# Fitting a helical minibinder to Q56419

The site on UniProt protein Q56419 poses a problem of mixed chemistry. Its helices and loops interleave hydrophobic side chains, which gain from burial, with charged ones, which give up water reluctantly. A 104-residue minibinder must accommodate both. All structures and binding outcomes here are computed predictions, not measurements.

Target sequence: MEGRTLEEVQEEVFKRHGVLVPKKELEDLAKALEEAGLLLTEKVEARLKEEEEKLKRERPMRLAGLSYPEGEREARAFLEAFRASYPGEGEEARVLLMPHLEPSRVPEVYGAALAALEKTPPPERIYLVGVAHRPLKEKAAALPVPFQTPFGPALPDLPALQALDALLPFELFNTPLAFREEHSLELPLFFLKGRFPEARVLPLLVARRSPELGEALKVVLRDFPGLLVLAVDLSHVGPRFGDTPLTRTLAEEARRRDLGFLERLAEGEPEAALAFLGANPTRIDGVEVVASLLPLLRERKGKVLAHRLDLEAPTLSAVGAGTLVL

Starting binder: SMEEKIRELAEKLAKLAQELAELAAQGEDPEELEKKMEEFIRVVLELYELTKEKNNPEAEYWLEQTIELVWEFLDAFREGNVEDAVEELMYIAEAAEWLAEALS

Each mutant is made from and compared with the incumbent, the best design so far. Swaps always name binder residues.

## Helices 2 and 3

I41V, in helix 2, ranks lower than the starting design and is dropped. Valine is one carbon smaller than isoleucine, but neither design has a reliable placement on the target, so contacts cannot explain the loss.

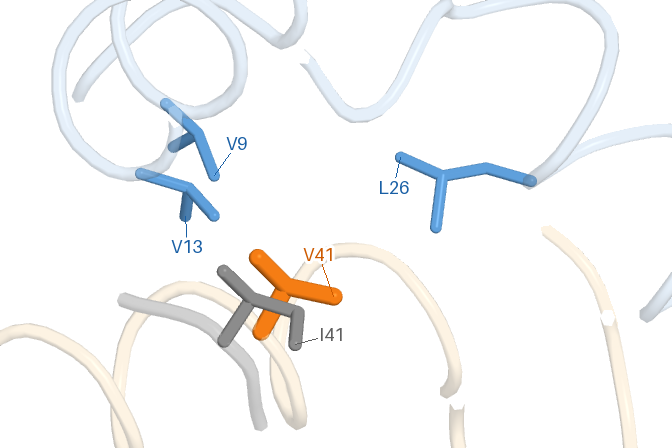
I41V near target V9, V13 and L26, with the old side chain gray, the new one orange and target residues blue. These views use one predicted model apiece and draw its polar contacts as dashes; only those that persist from model to model count as bonds in the text.

Q65M, in helix 3, ranks about level with the start and is not kept. Exchanging a polar amide for a hydrophobic thioether leaves the binding mode unresolved.

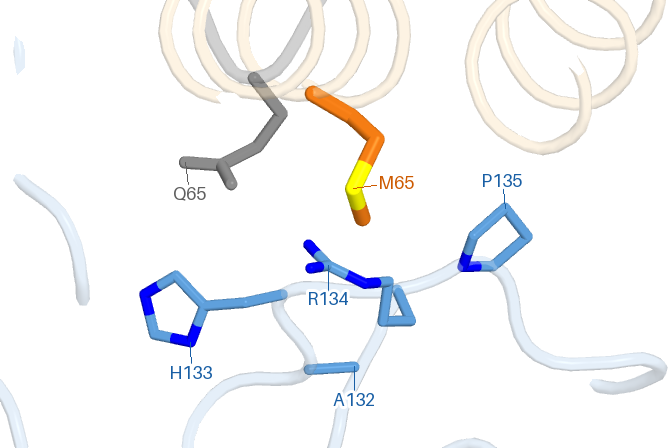
Q65M with target A132, H133, R134 and P135.

## Helices 3 and 4 and the target's R134 loop

Q65M/M90L/W98M scores above the start and becomes the incumbent. A defined pose emerges, with binder M65 lying against target H133, R134 and P135, whose rings and aliphatic segments suit a flexible nonpolar chain. In helix 4, L90 only grazes target V44, E45 and L48, and M98 finds no lasting partner. Since Q65M alone makes little difference, one or both helix 4 swaps presumably contribute.

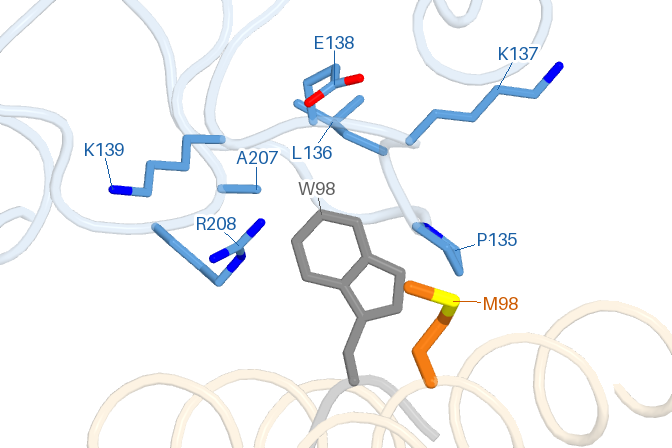
W98M beside target P135 through K139, A207 and R208.

K54M/E88L/L90M is predicted to bind more tightly and is carried forward. The restored M90 rests against target V44, where leucine made only glancing contact. Binder L88 gives up a salt bridge to target R134, which pairs with binder E72 instead, while loop position 54 stays out of contact. In helix 2, I41 now meets target L26, and L45 meets target Q10. The gain cannot be assigned to any one swap.

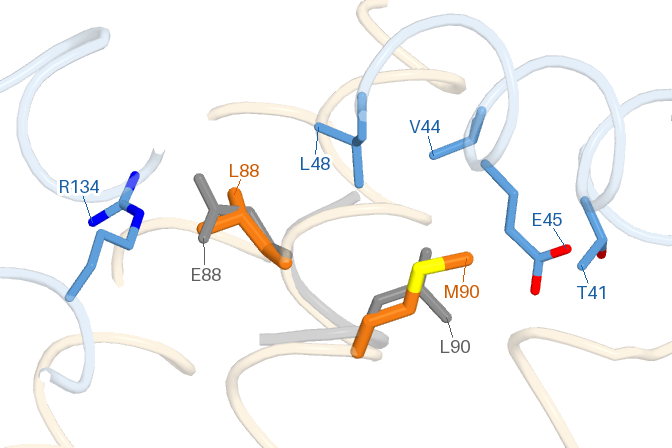
L90M and E88L with target T41, V44, E45, L48 and R134.

## The polar rim and the loop after helix 2

N55D/M98R ranks far lower and is discarded. Neither loop residue N55 nor helix 4 residue M98 holds the target in the incumbent, yet the mutant loses its defined pose. Direct contacts offer no explanation.

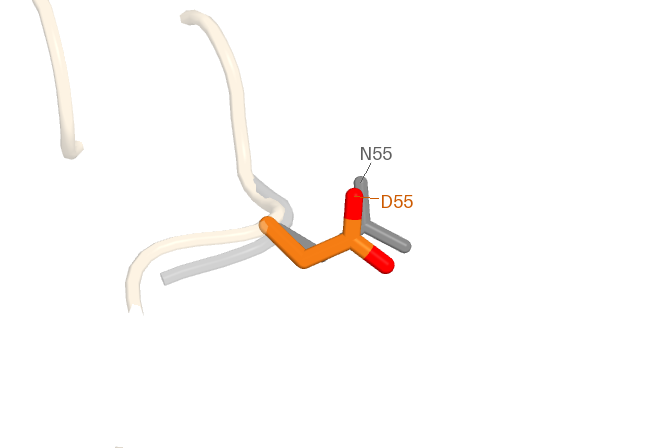
N55D, with the old binder laid onto the new pose and no target residue close enough to draw.

R42K/E72Q/D75E is computed to be unfavorable, so the incumbent stands. In helix 2, lysine loses the contacts that arginine made with target T5 and L6. In helix 3, Q72 reduces the salt bridge with target R134 to a hydrogen bond, and the longer E75 loses the bridge to target R240 despite keeping its charge. Weaker charge pairing is a plausible cause, although helix 2 also loses contacts at E38 and L45.

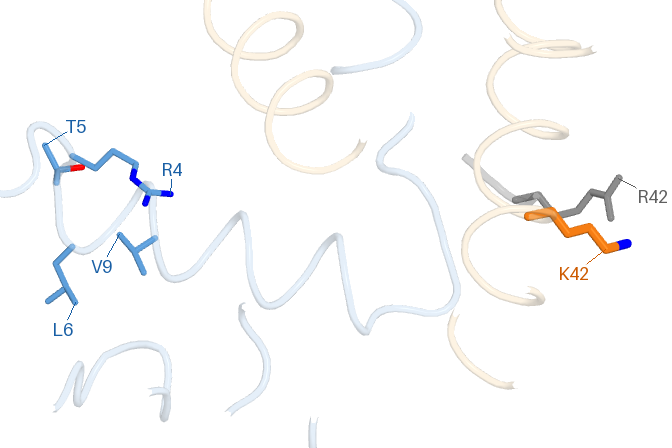
R42K with target R4, T5, L6 and V9.

N55D alone scores below the incumbent and is rejected. Neither side chain engages the target, but the binder adopts a different pose. The added negative charge may act indirectly, through loop conformation or longer-range electrostatics, and probably accounts for part of the N55D/M98R loss.

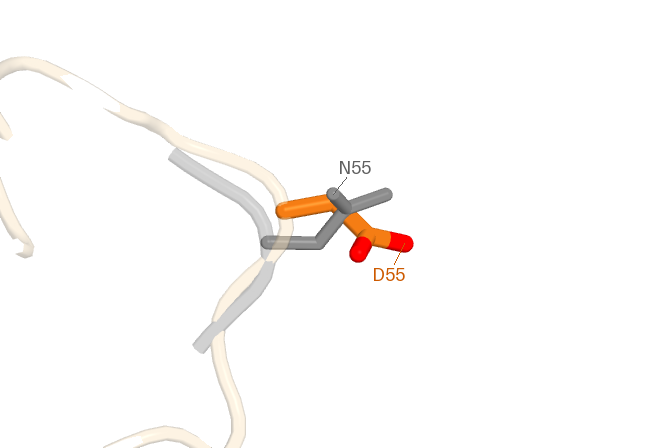
N55D, with the old binder superposed on the new pose and no target residue within drawing range.

## Helix 3 beside target F241 and R283

E64Q/T66V is expected to be a far stronger binder and takes over as incumbent. Binder Q64 stays against target R283 but surrenders the salt bridge, while position 66 has no persistent target contact before or after. Elsewhere, binder E49 gains contact with target V13, and binder E83 with target V44.

A neutral amide costs less to desolvate than a carboxylate, and replacing threonine's hydroxyl with a methyl may improve the binder's internal packing. Both are inferences, and the two swaps are not tested apart.

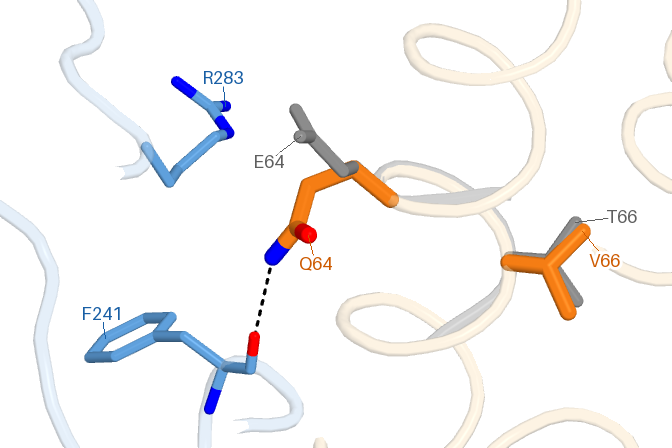
E64Q and T66V with target F241 and R283.

## The first loop and the start of helix 2

A25G leaves the ranking essentially unchanged and is not adopted. Alanine in this loop leans on target L38, whereas glycine, lacking the methyl, merely brushes target E34, G37 and L38. Other contacts appear and disappear, perhaps cancelling out.

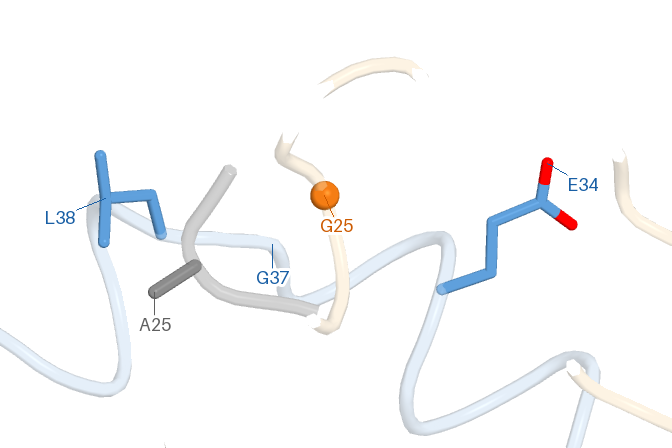
A25G near target E34, G37 and L38, with the old binder laid onto the new pose.

With A25G/L33I/E34K, the result is again a near tie, and the incumbent remains. The binder's G25 backbone hydrogen-bonds to target T41, and I33 adds target A30 to the contacts leucine made. Binder K34 forms a salt bridge with target E27, but the bridge from binder E68 to target R283 disappears. A complementary new pair need not improve the whole interface.

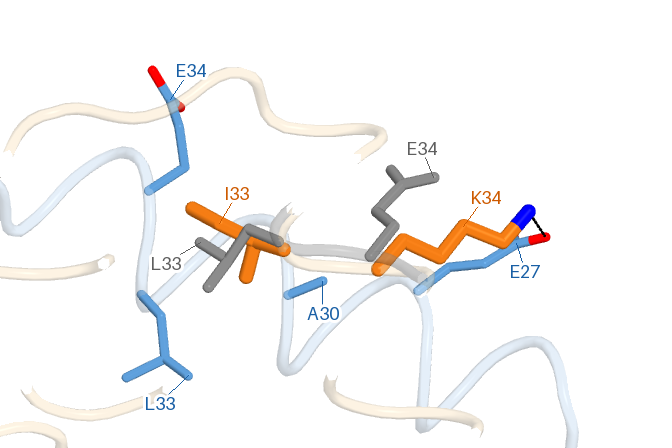
L33I and E34K with target E27, A30, L33 and E34.

## The target's N-terminus and the interface edges

R42K/M98R is computed to be roughly neutral and is set aside. Binder K42 here retains target T5 and L6, reaches V9 and hydrogen-bonds to the target's R4 backbone. Unlike methionine, binder R98 donates a hydrogen bond to the backbone of target L136, though it also brings positive charge near target R208, which may offset the benefit.

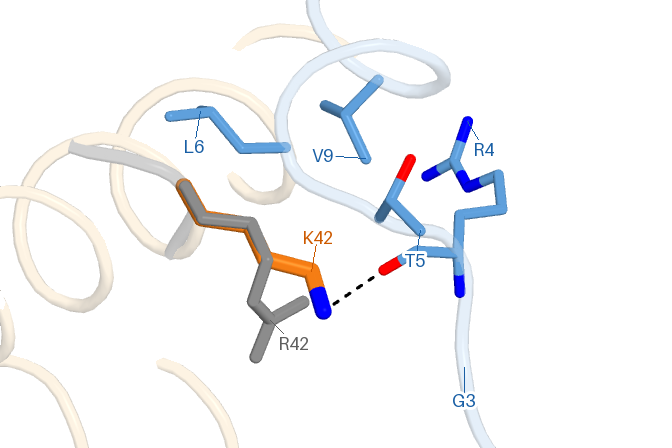
R42K beside target G3 through L6 and V9.

E8M, in helix 1, scores about the same as the incumbent and is not retained. Neither glutamate nor methionine keeps hold of the target, so the added hydrophobic surface apparently has nothing to cover.

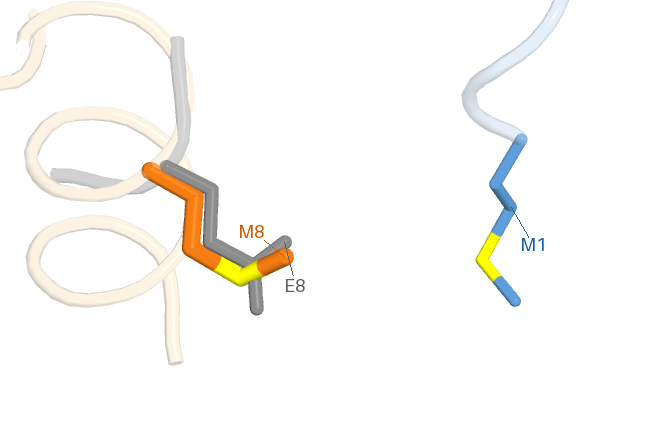
E8M with target M1.

A25G/M98R ranks higher and becomes the incumbent. Binder G25 replaces alanine's packing against target L38 with a backbone-to-backbone hydrogen bond, possibly helped by glycine's conformational freedom. Binder R98 again bonds to the target's L136 backbone near R208, and binder F77 gains contact with target E25. Both swaps have appeared separately in neutral mutants, which suggests that the benefit depends on the combination.

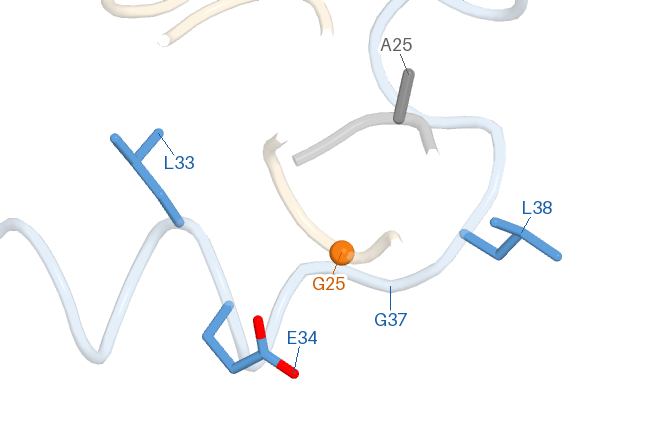
A25G near target L33, E34, G37 and L38, with the old binder overlaid on the new pose.

R42K alone makes no appreciable difference to the ranking, and arginine stays. Lysine preserves the hydrogen bond to the target's R4 backbone and the contact with L6, trading target T5 for V9. This tolerance points toward the helix 3 swaps as the cause of the R42K/E72Q/D75E loss, although the background differs.

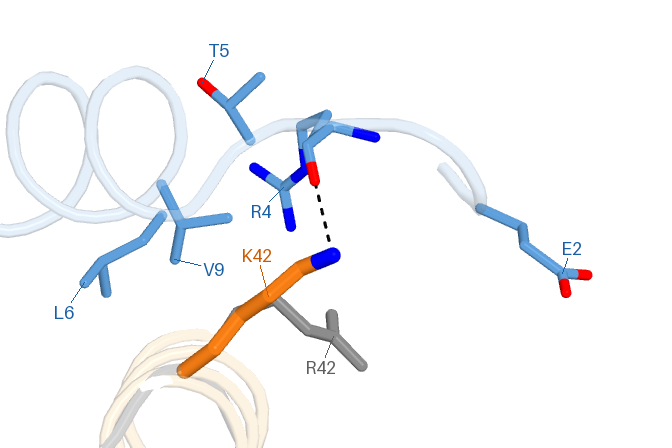
R42K with target E2, R4, T5, L6 and V9.

## The first loop and the middle of helix 3

G25Q/E68Y is predicted to bind far more weakly and is discarded. In the incumbent, G25 bonds to the backbone of target L38 and E68 lies against target F241, whereas the mutant cannot be placed with confidence. Both swaps add bulk at the interface, so crowding is plausible, but either could be responsible.

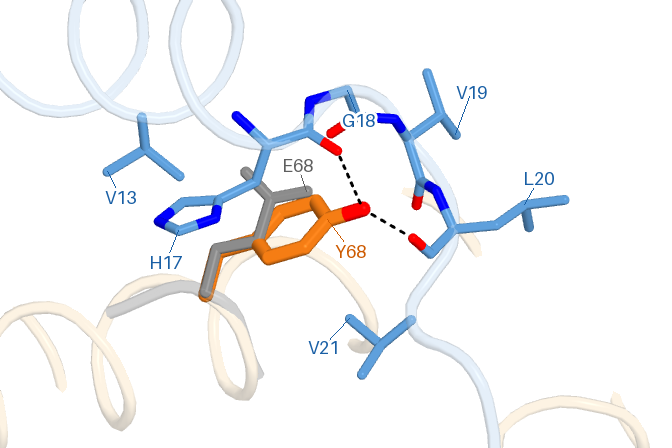
E68Y near target V13 and H17 through V21, with the old binder laid onto the new pose.

## The whole interface

The best design is the incumbent established by A25G/M98R. It ranks far above the start, from which it differs by A25G/K54M/E64Q/Q65M/T66V/E88L/W98R, and its interface is predicted with confidence.

Final binder: SMEEKIRELAEKLAKLAQELAELAGQGEDPEELEKKMEEFIRVVLELYELTKEMNNPEAEYWLQMVIELVWEFLDAFREGNVEDAVELLMYIAEAAERLAEALS

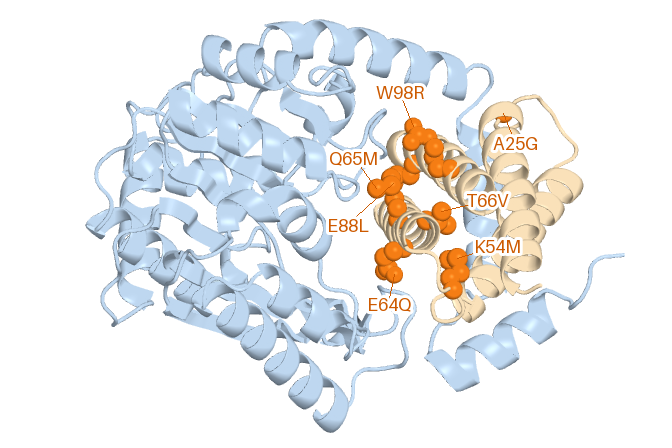
The final complex, with the target pale blue, the binder pale orange and side chains that differ from the start as orange spheres.

The predictions favor broad hydrophobic contact across three helices. Binder L33, M37, I41 and L45 supply nonpolar chains for target L33, L29, L26 and V13, respectively. The binder's aromatic Y48 and W71 both cover target P239 and hydrogen-bond to its backbone. Methionine suits position 65, against target H133 through P135, and position 90, against target V44.

Around these patches, acids meet the target's arginines: binder E72 pairs with R134, D75 with R240, E46 and E49 with R4, and E83 and E87 with R47. Binder position 42 accepts arginine or lysine. Neutral Q64 with nonpolar V66 is favored as a pair, as is G25 with R98, both of which bond to target backbone.

The predictions disfavor aspartate at binder position 55, the joint alteration of E72 and D75 (tested alongside R42K), and simultaneous added bulk at 25 and 68. Shortening I41 is also disfavored, though that evidence comes from designs without a settled pose.